The target is dihydroneopterin aldolase from Methanopyrus kandleri.

Target sequence: MKYFKRLSDRERAIFEAGITLGAIYHQFCGTPVSPGTAEEVAKCIERAALLQPCVIDARVEVDVSSEDTDNYGGYTEVSGRNLRVTIVTRCGEWEAVGKLEFIEELNYPLMWVEEIRRVEQ

Starting antibody Fv, each chain numbered sequentially: VH: QITLKESGPTLVKPTQTLTLTCTVSGFKVRYYNIHWIRQPPGKALEWLGVIELQGVKEYNAAFMSRLTITKDNSKNQVVLTMNNMDPVDTATYYCARALGNSGIFSYWGQGTLVTVSS VL: DIQMTQSPSSLSASVGDRVTITCKASQDIEDFLAWYQQKPGKAPKLLIYDATKLHTGVPDRFSGSGYGTDFTFTISSLQPEDIATYFCQQDYDDEATFGQGTKLEIK

Structure prediction before any mutation:
């Protein structure tokens, strides 16, 4: 298809990692979650990510404590503060490792590409 | 070593369905775009279609009503199915791997001649 | 679809000659043009992509130029092993189309 013709496999792996991280953040933040449901919510996010183009691996953690749910509803939400994501994409012989994590020193849920590597075809 | 190899019947009667299999080695079809191109004897190449790494398909408009491309990542194979064959469909059929995300073909199979006649 | 018109249809030249083949697109295709070599009974071999870039392992006597609608393929000094049919291909849109080819022979 014409939409990706100007991208190398390396560039596309990077793009697909980035857009997947952005999609996870914006689609799942706000989802109700508790300590008892966090693992299931994380697995659902992983399975959704694996449907995206080039995604070959997804690791998601949602860090929720009982202290976070000491409120009227007994739950909290998926947010940039409690969401940790690692995405691996592959296009051709290139993989990219994308990360989403709250960085305390920046006070920010940062998305970045941690590694770009060539793999055997 | 990267190779692609087309296999299937070499003689097909008019109206029958052609099925060709592209078996590849040296790479996994899961991560690459695989195209089908044909060449009628003494004529220009004609692009038939592509199956992209994520499974999206695109077909030449002239053939899309009777053309299907599928793949099996576990077998490392791509399959072309073309219905209602006619003598004008006589050609050498190639599968090819694209250069990156382009529609340019850096690796080609050896080709298989398919003759359509009574 | 995009039509690719190639000239000449055949060409005869001597070893050492400079050979030029042209390809014209029916619309602006920018630099989305490739050149192939095909010997009898063999699959095509990619020589040049993006109008000007040599594919890996291709000798530097082969070159390409052009942008938009008019493209040129050149062999700077013809060698005996260059006997083949040469053709262009656009990949600007989803439906790749090919020139009809130029048959190159040695005198």
């Amino acid at each position: 298809m014409k939409y990706f013709k100007r991208l190398s496999d390396r560039e596309r792996a990077i793009f697909e990692a980035g857009i997947t991280l952005g999609a996870i953040y914006h689609q799942f933040c706000g989802t109700p979650v508790s300590p008892g449901t966090a693992e299931e919510v994380a697995k659902c996010i992983e399975r959704a990510a694996l449907l995206q183009p080039c995604v070959i691996d997804a690791r998601v953690e949602v860090d929720v404590s009982s202290e976070d749910t000491d409120n009227y509803g007994g739950y909290t939400e998926v947010s940039g503060r409690n969401l940790r994501v690692t995405i691996v994409t592959r296009c051709g012989e290139w993989e990219a490792v994308g990360k989403l994590e709250f960085i305390e020193e920046l006070n920010y849920p940062l998305m970045w590409v941690e590694e770009i590597r060539r793999v055997e075809q | 070593q990267i190779t692609l190899k087309e296999s299937g019947p070499t003689l097909v009667k008019p109206t029958q369905t052609l099925t060709l299999t592209c078996t590849v080695s040296g790479f996994k079809v899961r991560y690459y775009n695989i195209h089908w191109i044909r060449q009628p004897p003494g004529k220009a190449l004609e692009w038939l279609g592509v199956i992209e790494l994520q499974g999206v398909k695109e077909y030449n408009a002239a053939f899309m009503s009777r053309l299907t491309i599928t793949k099996d990542n576990s077998k490392n194979q791509v399959v072309l199915t073309m219905n209602n064959m006619d003598p004008v469909d006589t050609a050498t059929y190639y599968c090819a791997r694209a250069l990156g995300n382009s529609g340019i073909f850096s690796y080609w199979g050896q080709g298989t001649l398919v003759t359509v006649s009574s | 679809d995009i039509q690719m018109t190639q000239s000449p249809s055949s060409l005869s030249a001597s070893v050492g000659d400079r050979v030029t083949i042209t390809c014209k697109a029916s619309q602006d295709i920018e630099d989305f043009l490739a050149w192939y070599q095909q010997k009898p009974g063999k699959a095509p071999k990619l020589l040049i992509y993006d109008a000007t870039k040599l594919h890996t392992g291709v000798p530097d006597r082969f070159s390409g130029s052009g942008y938009g609608t008019d493209f040129t393929f050149t062999i700077s000094s013809l060698q005996p092993e260059d006997i083949a049919t040469y053709f262009c291909q656009q990949d600007y849109d989803d439906e790749a189309t090919f020139g009809q080819g130029t048959k190159l022979e040695i005198k």

The structures and outcomes that follow are all model predictions, and none has been tested at the bench.

By the model's reckoning, the first design, VH N101Q + VL F32Y, is a stronger binder than the starting antibody. VH Asn101 already packs against target Phe4 and hydrogen-bonds to Arg12 and the Leu7 backbone. The longer glutamine does the same, adds packing against Leu7 and Arg12, and bonds to Asp9. VL Tyr32 gains a hydrogen bond to target Arg6. Either replacement could be responsible, and both enter the parent sequence, the best design so far.

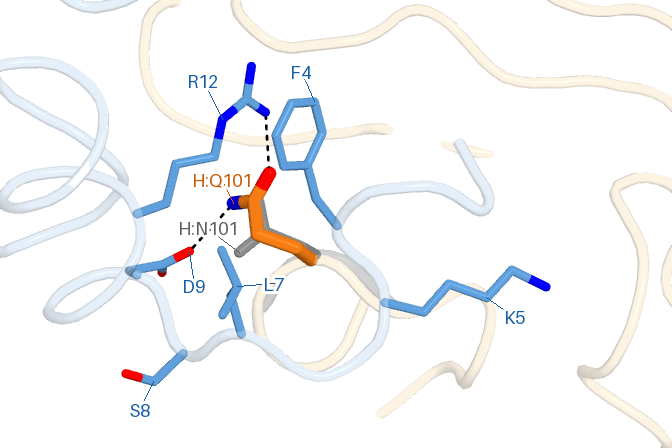
VH N101Q, with the old side chain gray, the new one orange, and target residues including Phe4, Leu7, Asp9 and Arg12 blue. The close-ups each come from a single predicted structure, whose polar contacts are dashed; the discussion ignores those that don't recur across predictions.

If I had to sum up the prediction for VH Y31F + VH L53M in a word, it'd be better. VH Phe31 keeps the tyrosine's contacts with target Arg90 and Gly92 and adds Ile56. VH Met53 lies against target Cys54 and Cys91, where leucine meets only Cys54. Fuller nonpolar packing may explain the gain, and both replacements are carried forward.

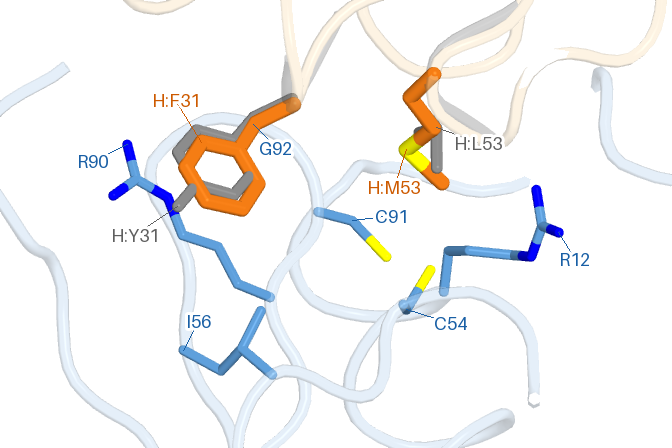
VH Y31F + VH L53M with target Cys54, Ile56, Arg90, Cys91 and Gly92.

With VH K28S + VL Y32F, the antibody is expected to bind less tightly. Serine preserves the backbone hydrogen bond to target Gln121 and removes a positive charge near Arg90, which looks harmless. VL Phe32 still rests on target Lys5 and Arg6 but loses the bond to Arg6. These contacts don't settle which replacement hurts, and neither is kept.

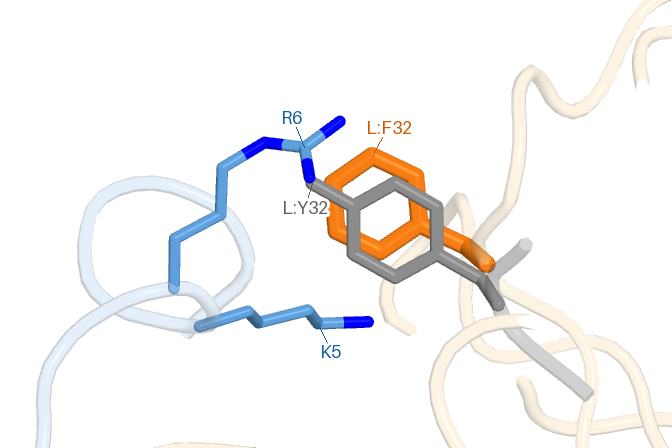
VL Y32F beside target Lys5 and Arg6.

There is reason to expect that VH M53T + VL D94R makes binding slightly weaker. Threonine seems too short to hold the methionine's contacts with target Cys54 and Cys91. VL Arg94 gives up the aspartate's hydrogen bond to the target Lys2 backbone and only grazes Lys5. Either loss could matter, and the parent sequence stands.

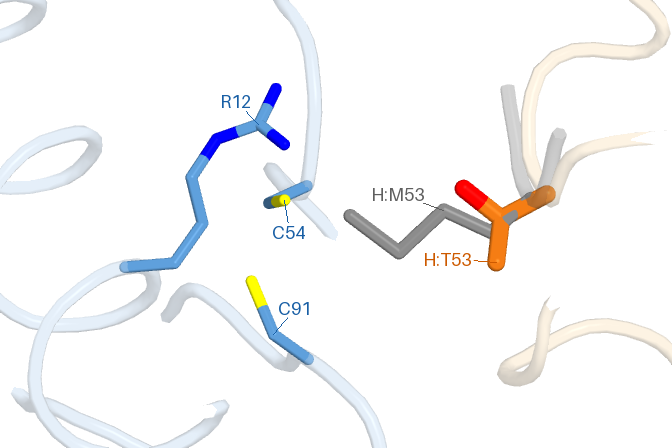
VH M53T with target Arg12, Cys54 and Cys91.

The model reckons VH E52D + VH M53L a weaker binder than the parent sequence. The shorter VH Asp52 still touches target Met1 but no longer hydrogen-bonds to its backbone, although VH Glu58 picks up such a bond. Leucine here reaches both target cysteines, as methionine does. The contacts offer no clean explanation, and the pair is dropped.

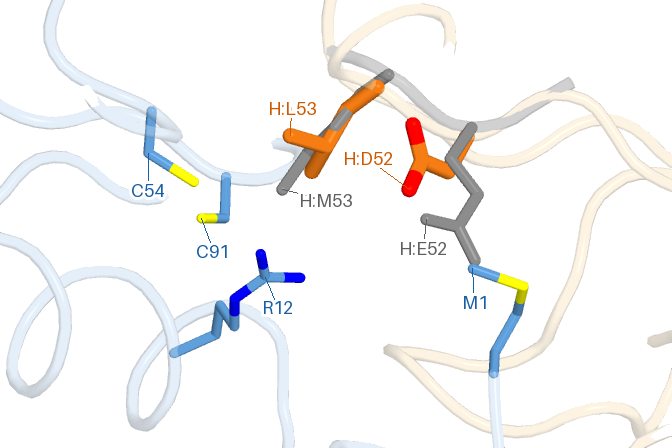
VH E52D + VH M53L with target Met1, Arg12, Cys54 and Cys91.

In a word, the forecast for VH S102F is worse, though only slightly. Serine just brushes target Lys5, whereas phenylalanine covers Lys5, Arg6 and Leu7. Two backbone hydrogen bonds appear elsewhere, but VH Glu52 and VL Asp94 lose theirs to target Met1 and Lys2. I suspect the ring disturbs the fit of the target's N-terminus. Serine stays.

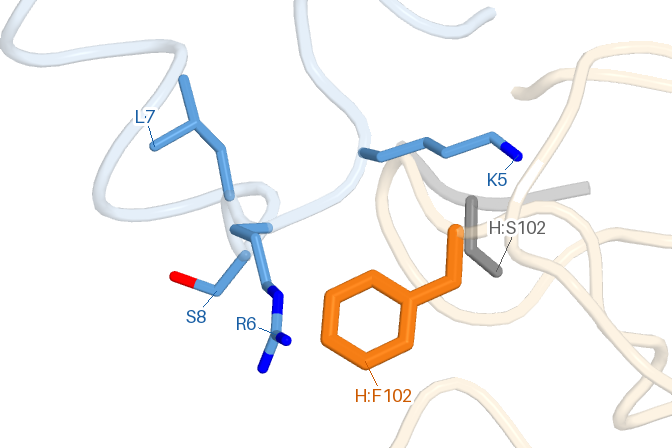
VH S102F alongside target Lys5, Arg6, Leu7 and Ser8.

With VH F27M + VL E30Q, binding is expected to be about as tight as before. Methionine takes over the phenylalanine's packing against target Gln121, while VL Gln30 loses the glutamate's salt bridge to target Arg6. That bridge may be dispensable, or new packing on target Met1 and Pro53 may compensate. The parent sequence is unchanged.

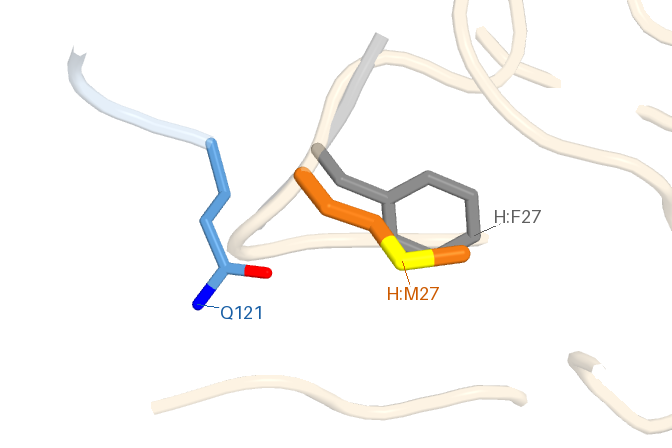
VH F27M next to target Gln121.

We can expect VH Q54W + VH Q101Y to weaken binding. VH Trp54 lies against target Met1 and Arg12, where glutamine makes little contact. VH Tyr101 packs broadly too, but forfeits the hydrogen bonds to target Asp9 and Arg12. Aromatic bulk is probably a poor substitute for bonds to these charged side chains, though the tryptophan may share the blame. Neither is retained.

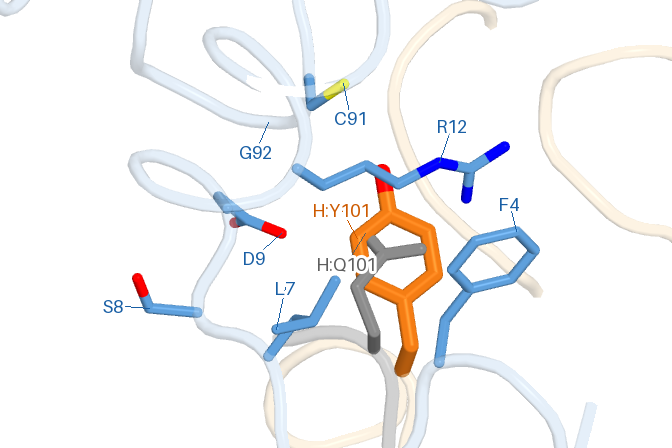
VH Q101Y among target Phe4, Leu7, Asp9, Arg12 and Cys91.

As the model has it, VH Y32H + VH E58D binds more weakly than the parent sequence. Histidine keeps contact with target Gly92 and Glu93 but lets go of Gln121, as do VH Phe27 and VH Lys28. VH Asp58 also loses the glutamate's contact with target Met1. The grip seems to loosen at both ends of the target chain, and the design is set aside.

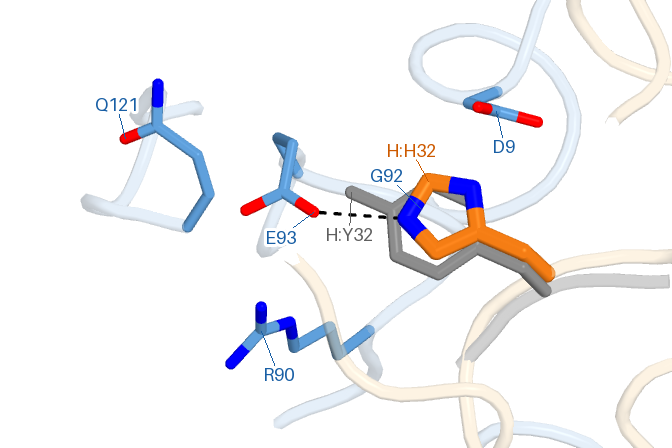
VH Y32H with target Gly92, Glu93 and Gln121.

My one-word summary of the prediction for VH G100D is better. Glycine hardly reaches target Asp9, whereas aspartate packs against Ser8 and accepts a hydrogen bond from the Asp9 backbone. VH Gln101 also regains its backbone bond to target Leu7, which comes and goes between designs. These gains apparently outweigh having two carboxylates close together, and VH Asp100 joins the parent sequence.

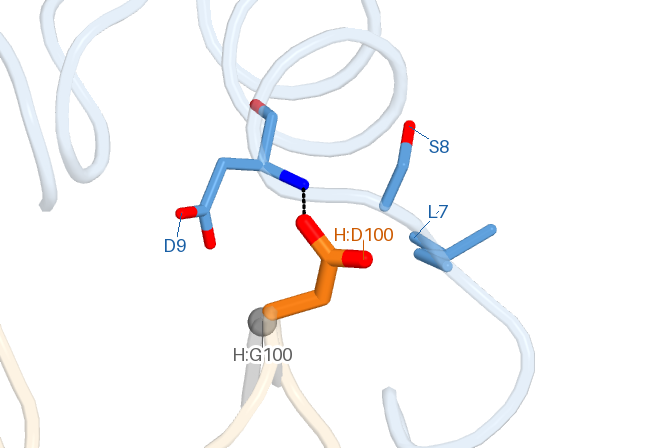
VH G100D beside target Leu7, Ser8 and Asp9.

With VL Y32F alone, the antibody is expected to bind about as tightly. The ring sits against target Lys5 and Arg6, so the lost hydroxyl bond to Arg6 seems to be worth little. That casts suspicion on VH K28S in the earlier pairing and suggests that VH N101Q drives the first gain, although the backgrounds differ. Tyrosine remains.

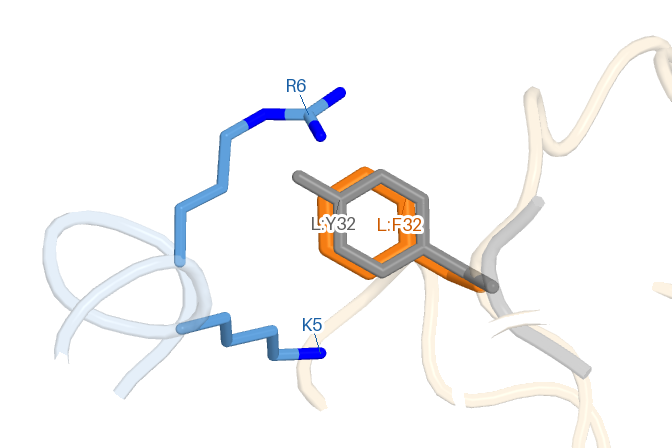
VL Y32F with target Lys5 and Arg6.

There is reason to expect that VH F31Y makes binding neither stronger nor weaker. Tyrosine loses target Ile56 but keeps the packing on Arg90 and Gly92 and the backbone bond to Gly92. Either ring evidently serves, leaving VH L53M the likelier source of the gain it shares with VH Y31F. The parent sequence keeps phenylalanine.

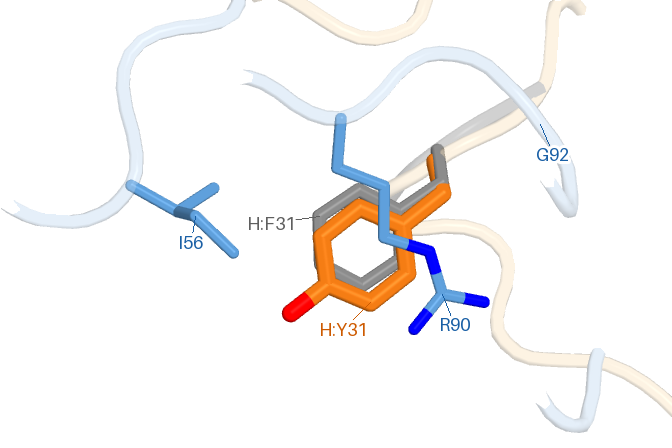
VH F31Y with target Ile56, Arg90 and Gly92.

By the model's estimate, VH Y32L is a weaker binder than the parent sequence. Tyrosine packs against target Gly92 and Gln121 and hydrogen-bonds to Gln121 and the Glu93 backbone; leucine merely skims Gly92. VH Lys28 and VH Arg97 also lose their bonds to target Gln121. As with histidine, the tyrosine's reach and hydroxyl seem to be missed, so it stays.

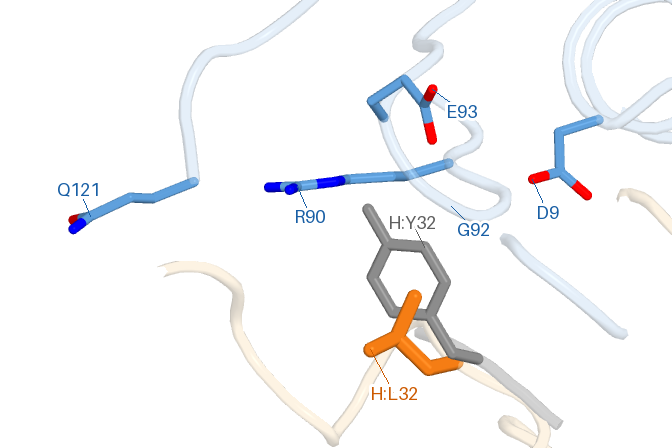
VH Y32L near target Gly92, Glu93 and Gln121.

Put briefly, the prediction for VH F31E + VH S102D is far worse. Carboxylates replace a ring that packs against target Ile56, Arg90 and Gly92 and a serine at the edge of target Lys5. The model cannot place this antibody reliably, so there are no new contacts to interpret. Losing the ring is a plausible cause, but the aspartate may contribute, and both replacements are discarded.

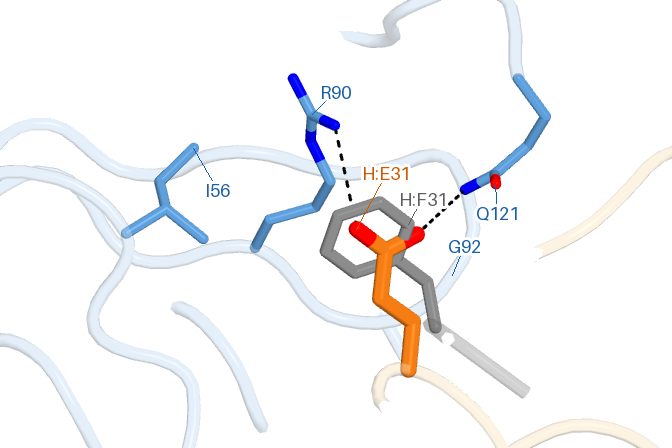
VH F31E with target Ile56, Arg90, Gly92 and Gln121.

The best design overall is VH Y31F + VH L53M + VH G100D + VH N101Q + VL F32Y. It is predicted to bind far better than the starting antibody, with a confidently modelled interface.

Final sequence: VH: QITLKESGPTLVKPTQTLTLTCTVSGFKVRFYNIHWIRQPPGKALEWLGVIEMQGVKEYNAAFMSRLTITKDNSKNQVVLTMNNMDPVDTATYYCARALDQSGIFSYWGQGTLVTVSS VL: DIQMTQSPSSLSASVGDRVTITCKASQDIEDYLAWYQQKPGKAPKLLIYDATKLHTGVPDRFSGSGYGTDFTFTISSLQPEDIATYFCQQDYDDEATFGQGTKLEIK

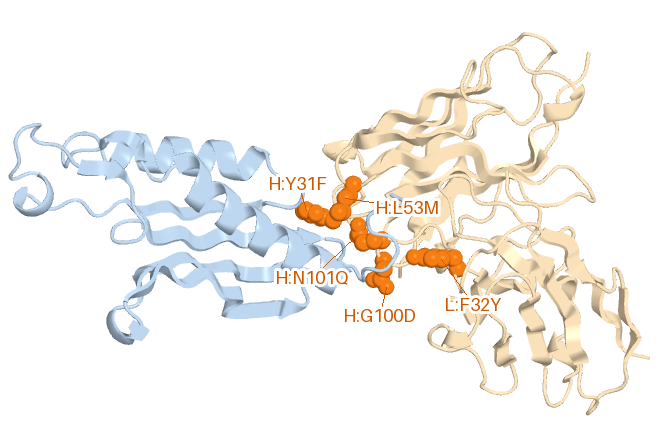
The whole final complex, with the target pale blue, the binder pale orange, and side chains that differ from the start as orange spheres.

The predictions favor a binder that holds the target's N-terminal stretch together with the patch around Cys91, Gly92 and Gln121. In CDR-H3, that means polar side chains that can hydrogen-bond: VH Asp100 for the target Asp9 backbone, and probably VH Gln101 for target Asp9 and Arg12. In CDR-H1, they favor either phenylalanine or tyrosine at VH 31, and tyrosine at VH 32 to link target Glu93 and Gln121. In CDR-H2, methionine at VH 53 appears to suit the two target cysteines, with VH Glu52 reaching the target Met1 backbone. VL supplies acidic residues around target Lys2, Lys5 and Arg6, and either ring works at VL 32.

The clearest things to avoid are leucine at VH 32 and, more mildly, a bulky ring at VH 102. Paired replacements also argue, less directly, against shortening VH Lys28, VH Glu52 or VH Met53, against aromatics at VH 54 and VH 101, and above all against acids at VH 31 and VH 102 together. In these models, added bulk tends not to pay when it costs existing hydrogen bonds.